# Designing a minibinder against an ASCH domain-containing protein

A phenylalanine in a loop is the landmark of this site on an ASCH domain-containing protein. Its aromatic ring offers a binder something greasy to pack against, while the surrounding loops present backbone groups and acidic side chains.

The target sequence: MLEQVLLSLRNWFVAGKRTGRVRIEGGRLVPPAGLDLKEGQYIRITGSTFNDGLHSWPYNGLTDEEFVGTVWALAVPQAVVDLADEIAAWQAEHAEELDSPYASESFGGYSYTRVGSDGRPLTWRQQFKARLDPWRKL

The starting minibinder, 66 residues long: SVEVFLKAFKQFLENGADNYQLKRNFGRAFLKFSEEEQEEFLSLLSPEDRETMFKLLKEYLKEERQ

Predicted starting complex, target first:
Amino acid sequence: MLEQVLLSLRNWFVAGKRTGRVRIEGGRLVPPAGLDLKEGQYIRITGSTFNDGLHSWPYNGLTDEEFVGTVWALAVPQAVVDLADEIAAWQAEHAEELDSPYASESFGGYSYTRVGSDGRPLTWRQQFKARLDPWRKL
Amino acid sequence: SVEVFLKAFKQFLENGADNYQLKRNFGRAFLKFSEEEQEEFLSLLSPEDRETMFKLLKEYLKEERQ
Repeated sequence: MLEQVLLSLRNWFVAGKRTGRVRIEGGRLVPPAGLDLKEGQYIRITGSTFNDGLHSWPYNGLTDEEFVGTVWALAVPQAVVDLADEIAAWQAEHAEELDSPYASESFGGYSYTRVGSDGRPLTWRQQFKARLDPWRKL
Repeated sequence: SVEVFLKAFKQFLENGADNYQLKRNFGRAFLKFSEEEQEEFLSLLSPEDRETMFKLLKEYLKEERQ
């Protein structure tokens, strides 16, 4: 969920980056020179065929690869991490409600539970918009 | 190349094949192959590994439609 939230915010909270030759050895990123990676932080990989995206650091389940790309050190606020967890829980809870009788039943063409103004079920982006907006970049 | 992709996919399977972002990366990379390259790659997999590849492709395509 966190990666989808950061994409929606258009804000990765980048603390630093290194572009160049990147190596994954034994399933783990070899830290680029000059990039200060702290245990438990998030990183983003770009330019990889196999390893692109948001990852925890350290993490040993990556795919061995050598490529020219970018490693991004992220300083994601804990409040954003907690919000993403809350959204994930909400989405899991409401997966059945999206298929529920309320979503398929309507009064005057409107569904009852947590639907948008157009009669469609609410997305997590709509549901959490007020809490997400303060974190968006311009 | 098919050989590089096969080696990478085998490692991914050994790691449990359950990392969401890696599954999407493999799906995307497979679809960038030509039809000939796709057929070559699939022909080198066991039936079980081939089914795993199809399953992640199905998931990838479903999410792209959303």

Every structure and outcome here is computed rather than measured, with effects judged by comparing predicted interfaces.

At the start, the target's Phe50 is surrounded by Val4, Phe5 and Ala8 from binder helix 1 and Asn25 and Phe26 from helix 2. Each round adds mutations to the best design so far, called the template, and is compared with it.

1. What does F5W + N19M do? The variant is predicted to bind far worse. In the template, binder Phe5 rests against target Phe50, and the binder's loop residue Asn19 hydrogen-bonds to target Tyr59. Tryptophan may be too bulky, and methionine cannot replace an amide's hydrogen bonding, but the variant has no reliable placement on the target to check either idea against.

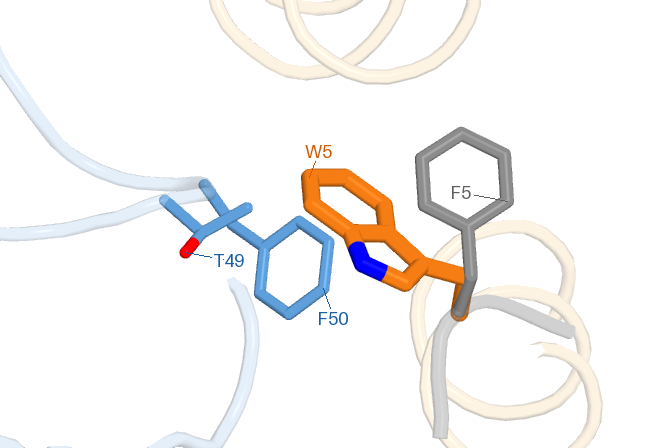
F5W beside target Thr49 and Phe50, with the variant laid onto the template's pose, the old side chain gray, the new one orange and target residues blue. Throughout, dashed lines are the polar contacts of just the one model drawn; the description keeps to bonds found in a majority of the models.

2. How does E63W, in helix 4, fare? Predicted binding is far stronger, and this becomes the template. Neither side chain holds a steady contact with the target, but binder Arg24 gains a salt bridge to target Glu3 and a hydrogen bond to the backbone of target Asp52. Removing a negative charge may let the binder settle closer to this acidic patch.

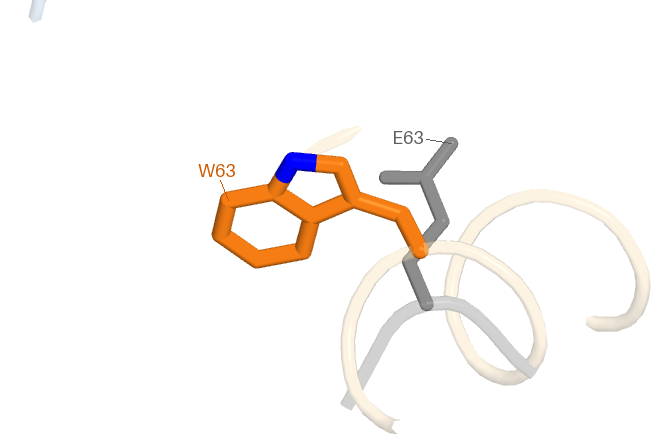
E63W, with no target residue close enough to be drawn.

3. What comes of Q21V + E59V? The pair is predicted to bind better, and both mutations are kept. In binder helix 2, Gln21 lies against target Gly53, Leu54 and His55; valine retains Gly53 and His55 with a compact, nonpolar side chain. Binder position 59 has no lasting contact either way. Elsewhere, binder Asn19 and Phe26 gain packing against target Tyr59 and Thr63 respectively, and binder Gln66 hydrogen-bonds to target Gln4, while binder Val4 and Asn15 lose contacts. Neither mutation can take sole credit.

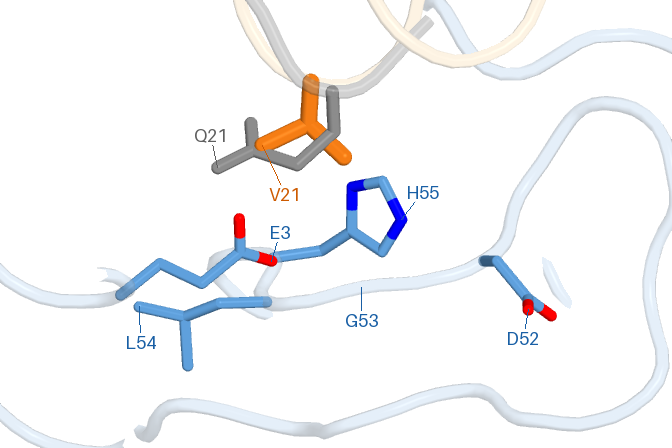
Q21V near target Gly53, Leu54 and His55.

4. What about L22A + A29R, both in helix 2? This is a far poorer predicted binder. Binder Leu22 packs against target Leu62, whereas alanine only grazes target Phe50, and binder Gln11 and Val21 lose contacts too. The new Arg29 does lean on target Thr49. Losing the hydrophobic leucine pairing is a plausible cause, though the arginine may contribute.

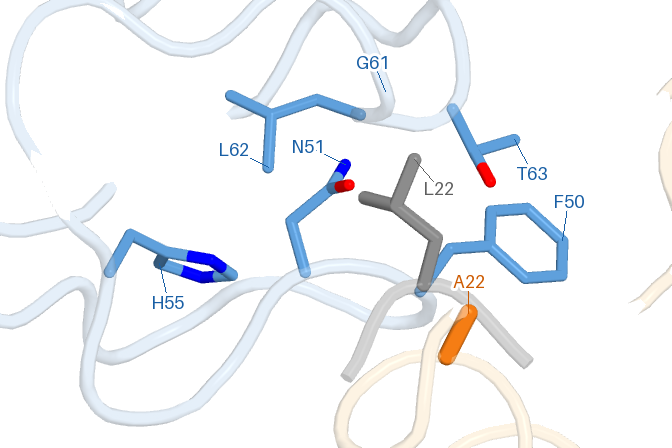
L22A among target residues including Phe50 and Leu62.

5. Does A8G + R28K change anything? Predicted binding is about the same, so the template stays. Glycine removes the methyl group that binder Ala8 sets against target Phe50. Lysine gives up binder Arg28's faint touches on target Ser48, Thr49 and Asp52. Neither original side chain seems essential in this template.

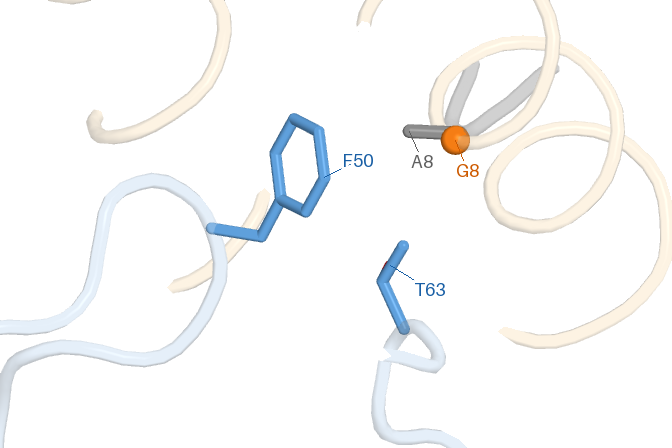
A8G beside target Phe50 and Thr63.

6. Where does F33M + K58E lead? It is predicted to bind better and becomes the template. Neither binder position, 33 in a loop or 58 in helix 4, keeps a steady hold on the target before or after. Binder Arg28 gains a hydrogen bond to the backbone of target Ser48, but the contacts do not reveal how, or which mutation matters.

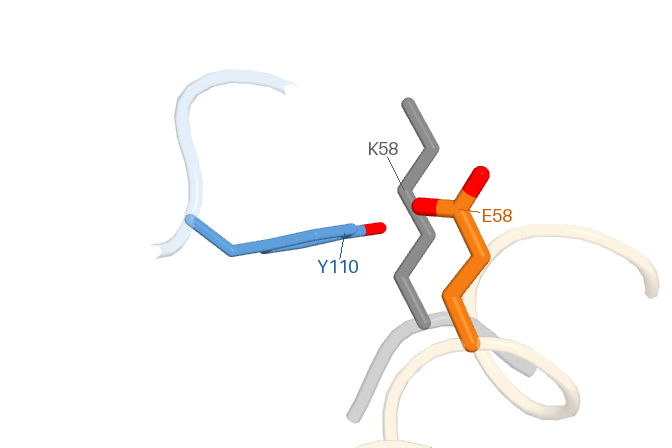
K58E with target Tyr110.

7. What happens with L22A + W63E? Predicted binding is far weaker. Binder position 22 again loses target Leu62. Binder Trp63, which in this template brushes target Glu3, Gln4 and Leu7, gives way to a carboxylate close to that of Glu3. Charge repulsion would fit round 2 and lost packing would fit round 4, so both may contribute.

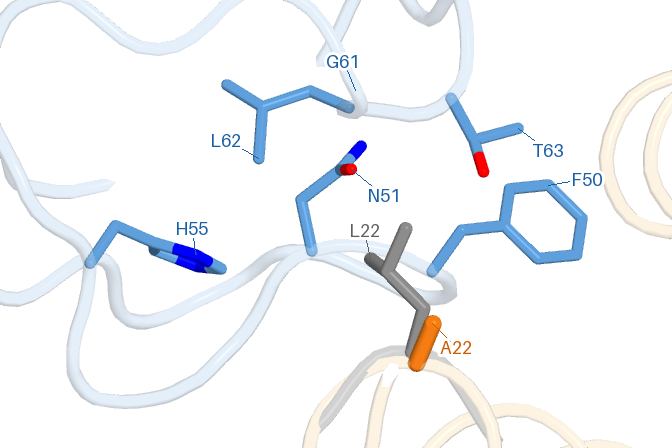
L22A with target Phe50, His55, Leu62 and their neighbours.

8. How do adjacent histidines, R24H + N25H, perform? They make a far poorer predicted binder, with no trustworthy docked arrangement. In the template, binder Arg24 pairs with target Glu3 and bonds to the backbone of target Asp52, while binder Asn25 bonds to the backbones of target Phe50 and Asp52. Histidine, shorter than arginine, mostly neutral and bulkier than asparagine, probably imitates neither well.

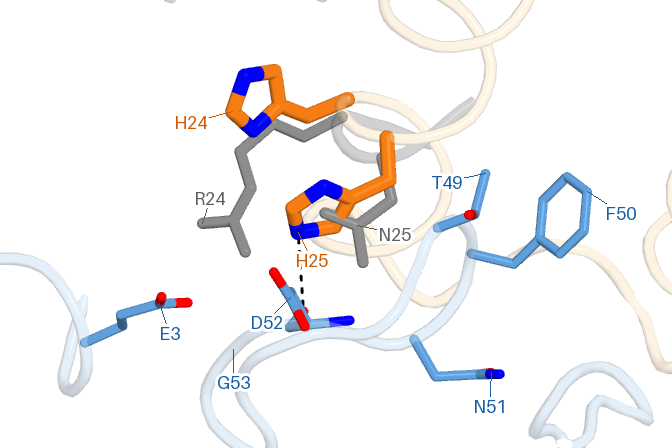
R24H + N25H beside target Glu3 and the loop from Thr49 to Gly53.

9. Does R65M, in helix 4, matter? Predicted binding is essentially unchanged, and the mutation is not kept. Neither arginine nor methionine engages the target steadily, which suggests that this charge near the binder's end adds little.

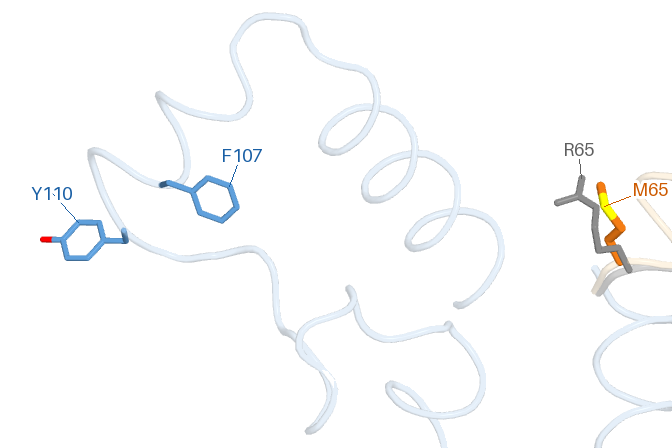
R65M with target Phe107 and Tyr110.

10. What is the effect of F5Y + N25E? The variant is predicted to bind far worse and cannot be placed with confidence. Tyrosine adds a hydroxyl to a binder ring that meets target Phe50. Glutamate removes binder Asn25's side-chain hydrogen-bond donor and would put a negative charge by target Asp52. Either could be responsible.

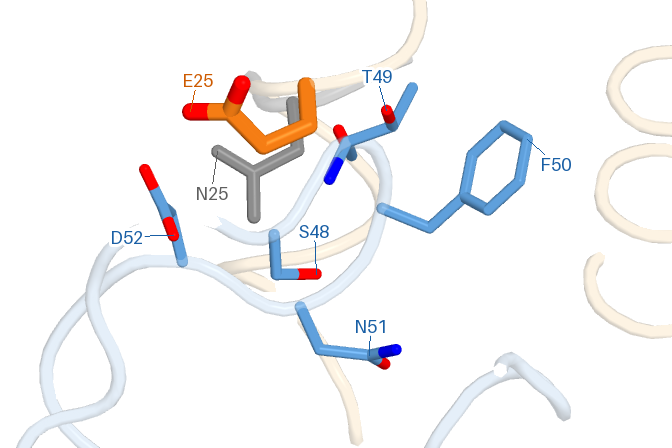
N25E by target Ser48 to Asp52, with the variant laid onto the template's pose.

11. What do the aspartates of N19D + E58D bring? The design is predicted to bind about as well, so the template stands. Binder Asp19 preserves asparagine's packing and hydrogen bond with target Tyr59, as their similar shapes might suggest. Binder position 58 still has no steady partner. Binder Asn25 loses its bond to the backbone of target Phe50 but gains packing on target Asn51.

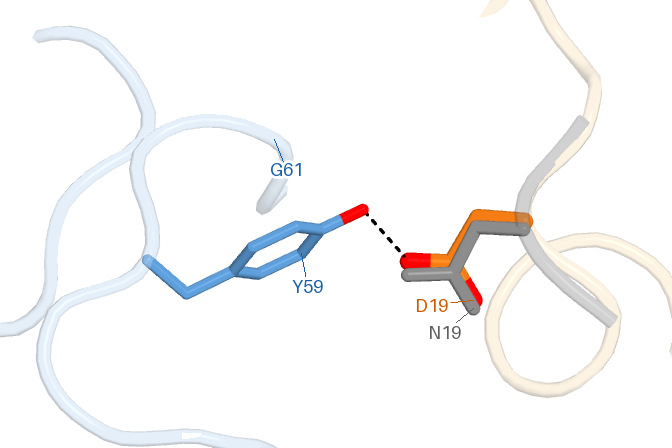
N19D beside target Tyr59 and Gly61.

12. What if Q11T + N15S shortens side chains in helix 1? Predicted binding holds roughly level, and the template is retained. Binder Gln11 packs against target Thr63 and Asp64 and hydrogen-bonds to target Leu62 and Asp64. Threonine loses all of this, and serine loses binder Asn15's light touch on target Gly61. New packing elsewhere, including binder Val4 on target Phe50, may compensate, or these polar bonds may be worth little more than bonds to water.

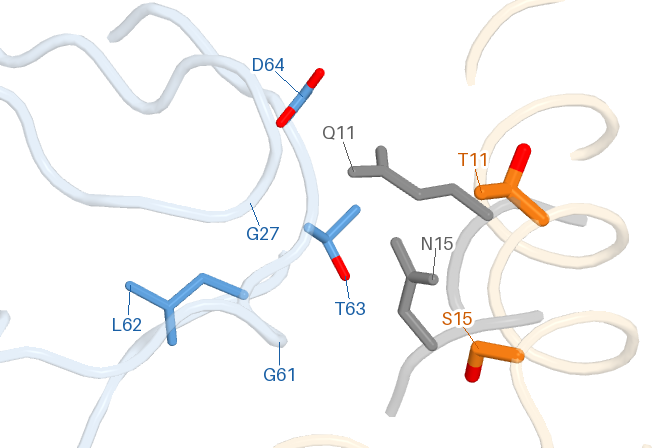
Q11T + N15S near target Gly61, Leu62, Thr63 and Asp64.

13. How does helix 2 take V21I + A29P? Predicted binding is far weaker. Binder Ile21 keeps valine's contacts and adds target Glu3, while binder Pro29 sits against target Thr49. Yet binder Asn25, Phe26 and Arg28 all lose interactions. Proline lacks the backbone NH that a helix relies on, so distortion is a reasonable guess, though isoleucine is not cleared.

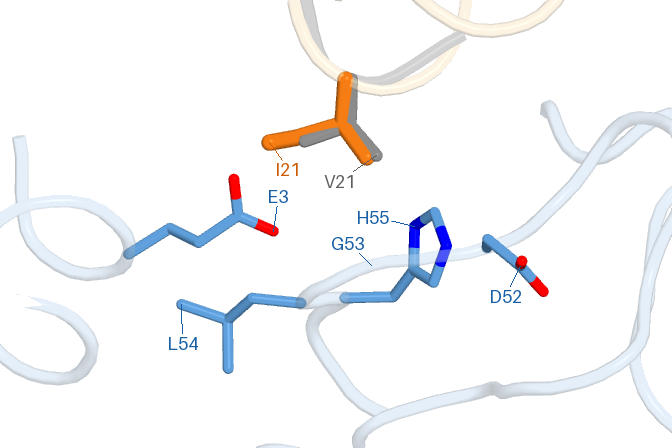
V21I near target Glu3, Gly53 and His55.

14. What follows from Q11H + N25S? The result is a far poorer predicted binder. Binder His11 only skims target Leu62 and Thr63. Binder Ser25 still packs against target Phe50 and bonds to the backbone of target Asp52, but loses the Phe50 backbone bond and the Asp52 packing. Since round 12 tolerates losing Gln11, suspicion leans toward the smaller serine, although histidine may bring its own cost.

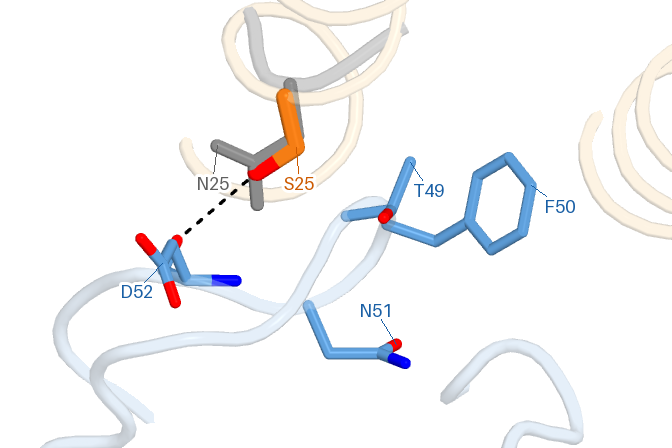
N25S beside target Thr49, Phe50, Asn51 and Asp52.

15. What does the charge reversal R24E do? It is predicted to bind far worse. Binder Arg24's salt bridge to target Glu3 and bond to the backbone of target Asp52 disappear, leaving glutamate close to Glu3. Binder Arg28 also loses its salt bridge to target Asp52 and its bond to target Ser48. This mutation comes alone, so the effect is its own, probably because attraction turns into repulsion.

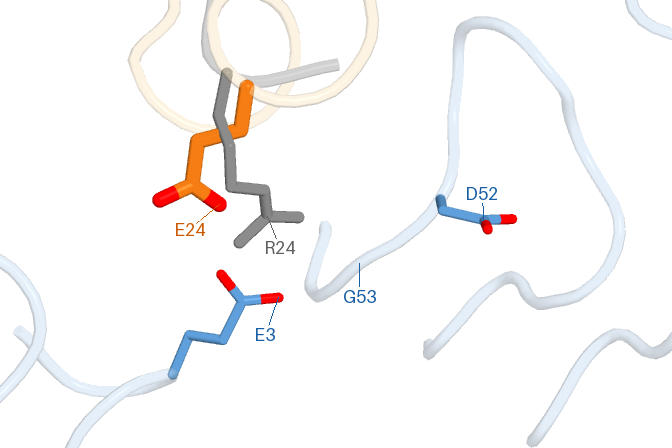
R24E with target Glu3, Asp52 and Gly53.

16. And G16N + R24Y? Predicted binding is again far weaker. Binder Tyr24 finds no steady partner, and Asn16, in a binder loop, loses glycine's glancing contact with target Gly61. Tyrosine is neutral, which suggests that avoiding repulsion is not enough at position 24, though replacing a flexible glycine could also strain the loop.

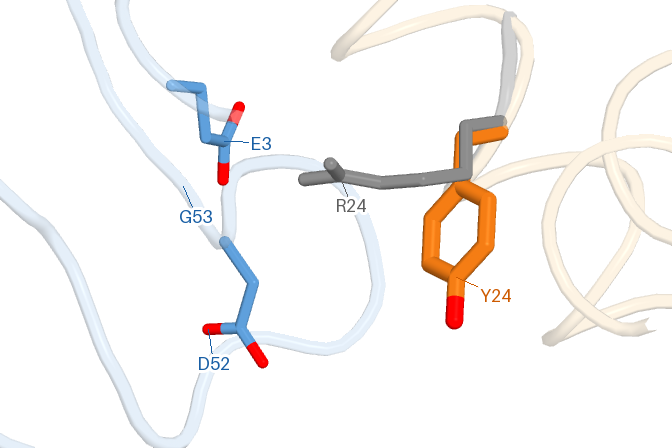
R24Y with target Glu3, Asp52 and Gly53.

17. How does A29Q + W63H compare? It is predicted to bind worse. Binder Gln29 rests on target Thr49, which alanine hardly reaches. Binder His63 still brushes target Glu3 and Leu7, but no longer Gln4. The smaller, more polar ring may cover that target helix less well, but the contacts offer no clear explanation.

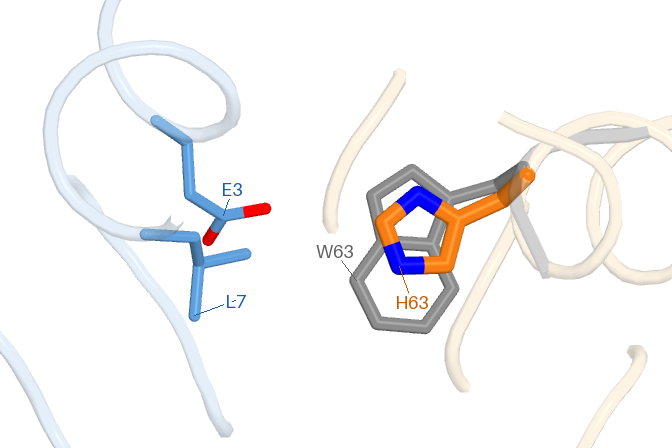
W63H near target Glu3 and Leu7, with the old binder laid onto the new pose.

18. What do the valines of F26V + A29V do to helix 2? This is a comparable predicted binder, and the template stays. Binder Val26 loses phenylalanine's packing against target Phe50 and Thr63, while binder Val29 meets target Thr49 and Phe50. Binder Val4 also returns to that ring, so hydrophobic cover gained in one place may offset what is lost in another.

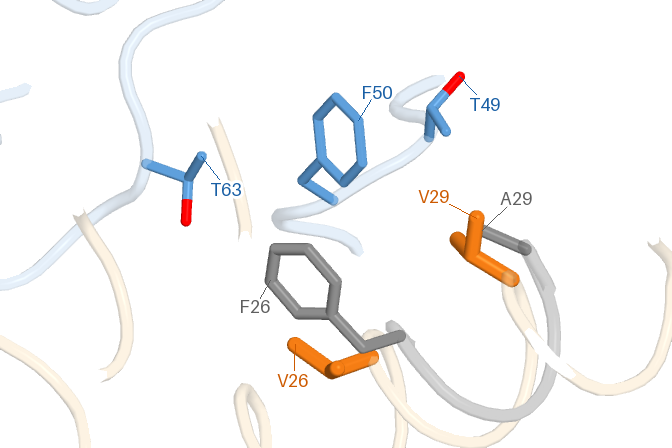
F26V + A29V around target Thr49, Phe50 and Thr63.

The best design overall is the template from round 6, carrying Q21V + F33M + K58E + E59V + E63W. It is predicted to bind far better than the start, with a confidently modelled interface.

Its sequence: SVEVFLKAFKQFLENGADNYVLKRNFGRAFLKMSEEEQEEFLSLLSPEDRETMFKLLEVYLKWERQ

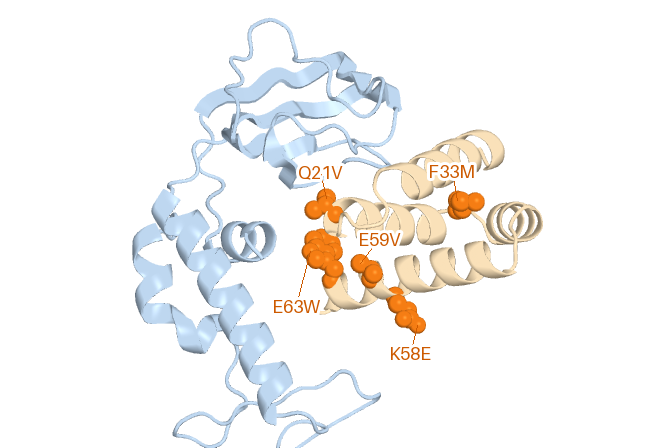
The whole final complex, with the target pale blue, the binder pale orange and side chains that differ from the start as orange spheres.

The predictions favor a binder that complements the target's acidic Glu3 and Asp52. The firmest evidence, from single mutations, supports arginine at binder position 24 and tryptophan over glutamate at 63. Paired mutations also point to binder Asn25 for bonding to the target's loop backbone, binder Leu22 against target Leu62, and nonpolar cover for target Phe50, including binder Phe5. A compact valine at binder position 21 fits over target Gly53 and His55.

There appears to be more freedom at binder positions 8, 11, 15 and 65, and position 19 accepts asparagine or aspartate. On the binder, the predictions argue against glutamate at 24 or 63 and, less decisively, against trimming Leu22, replacing Asn25 or putting proline at 29.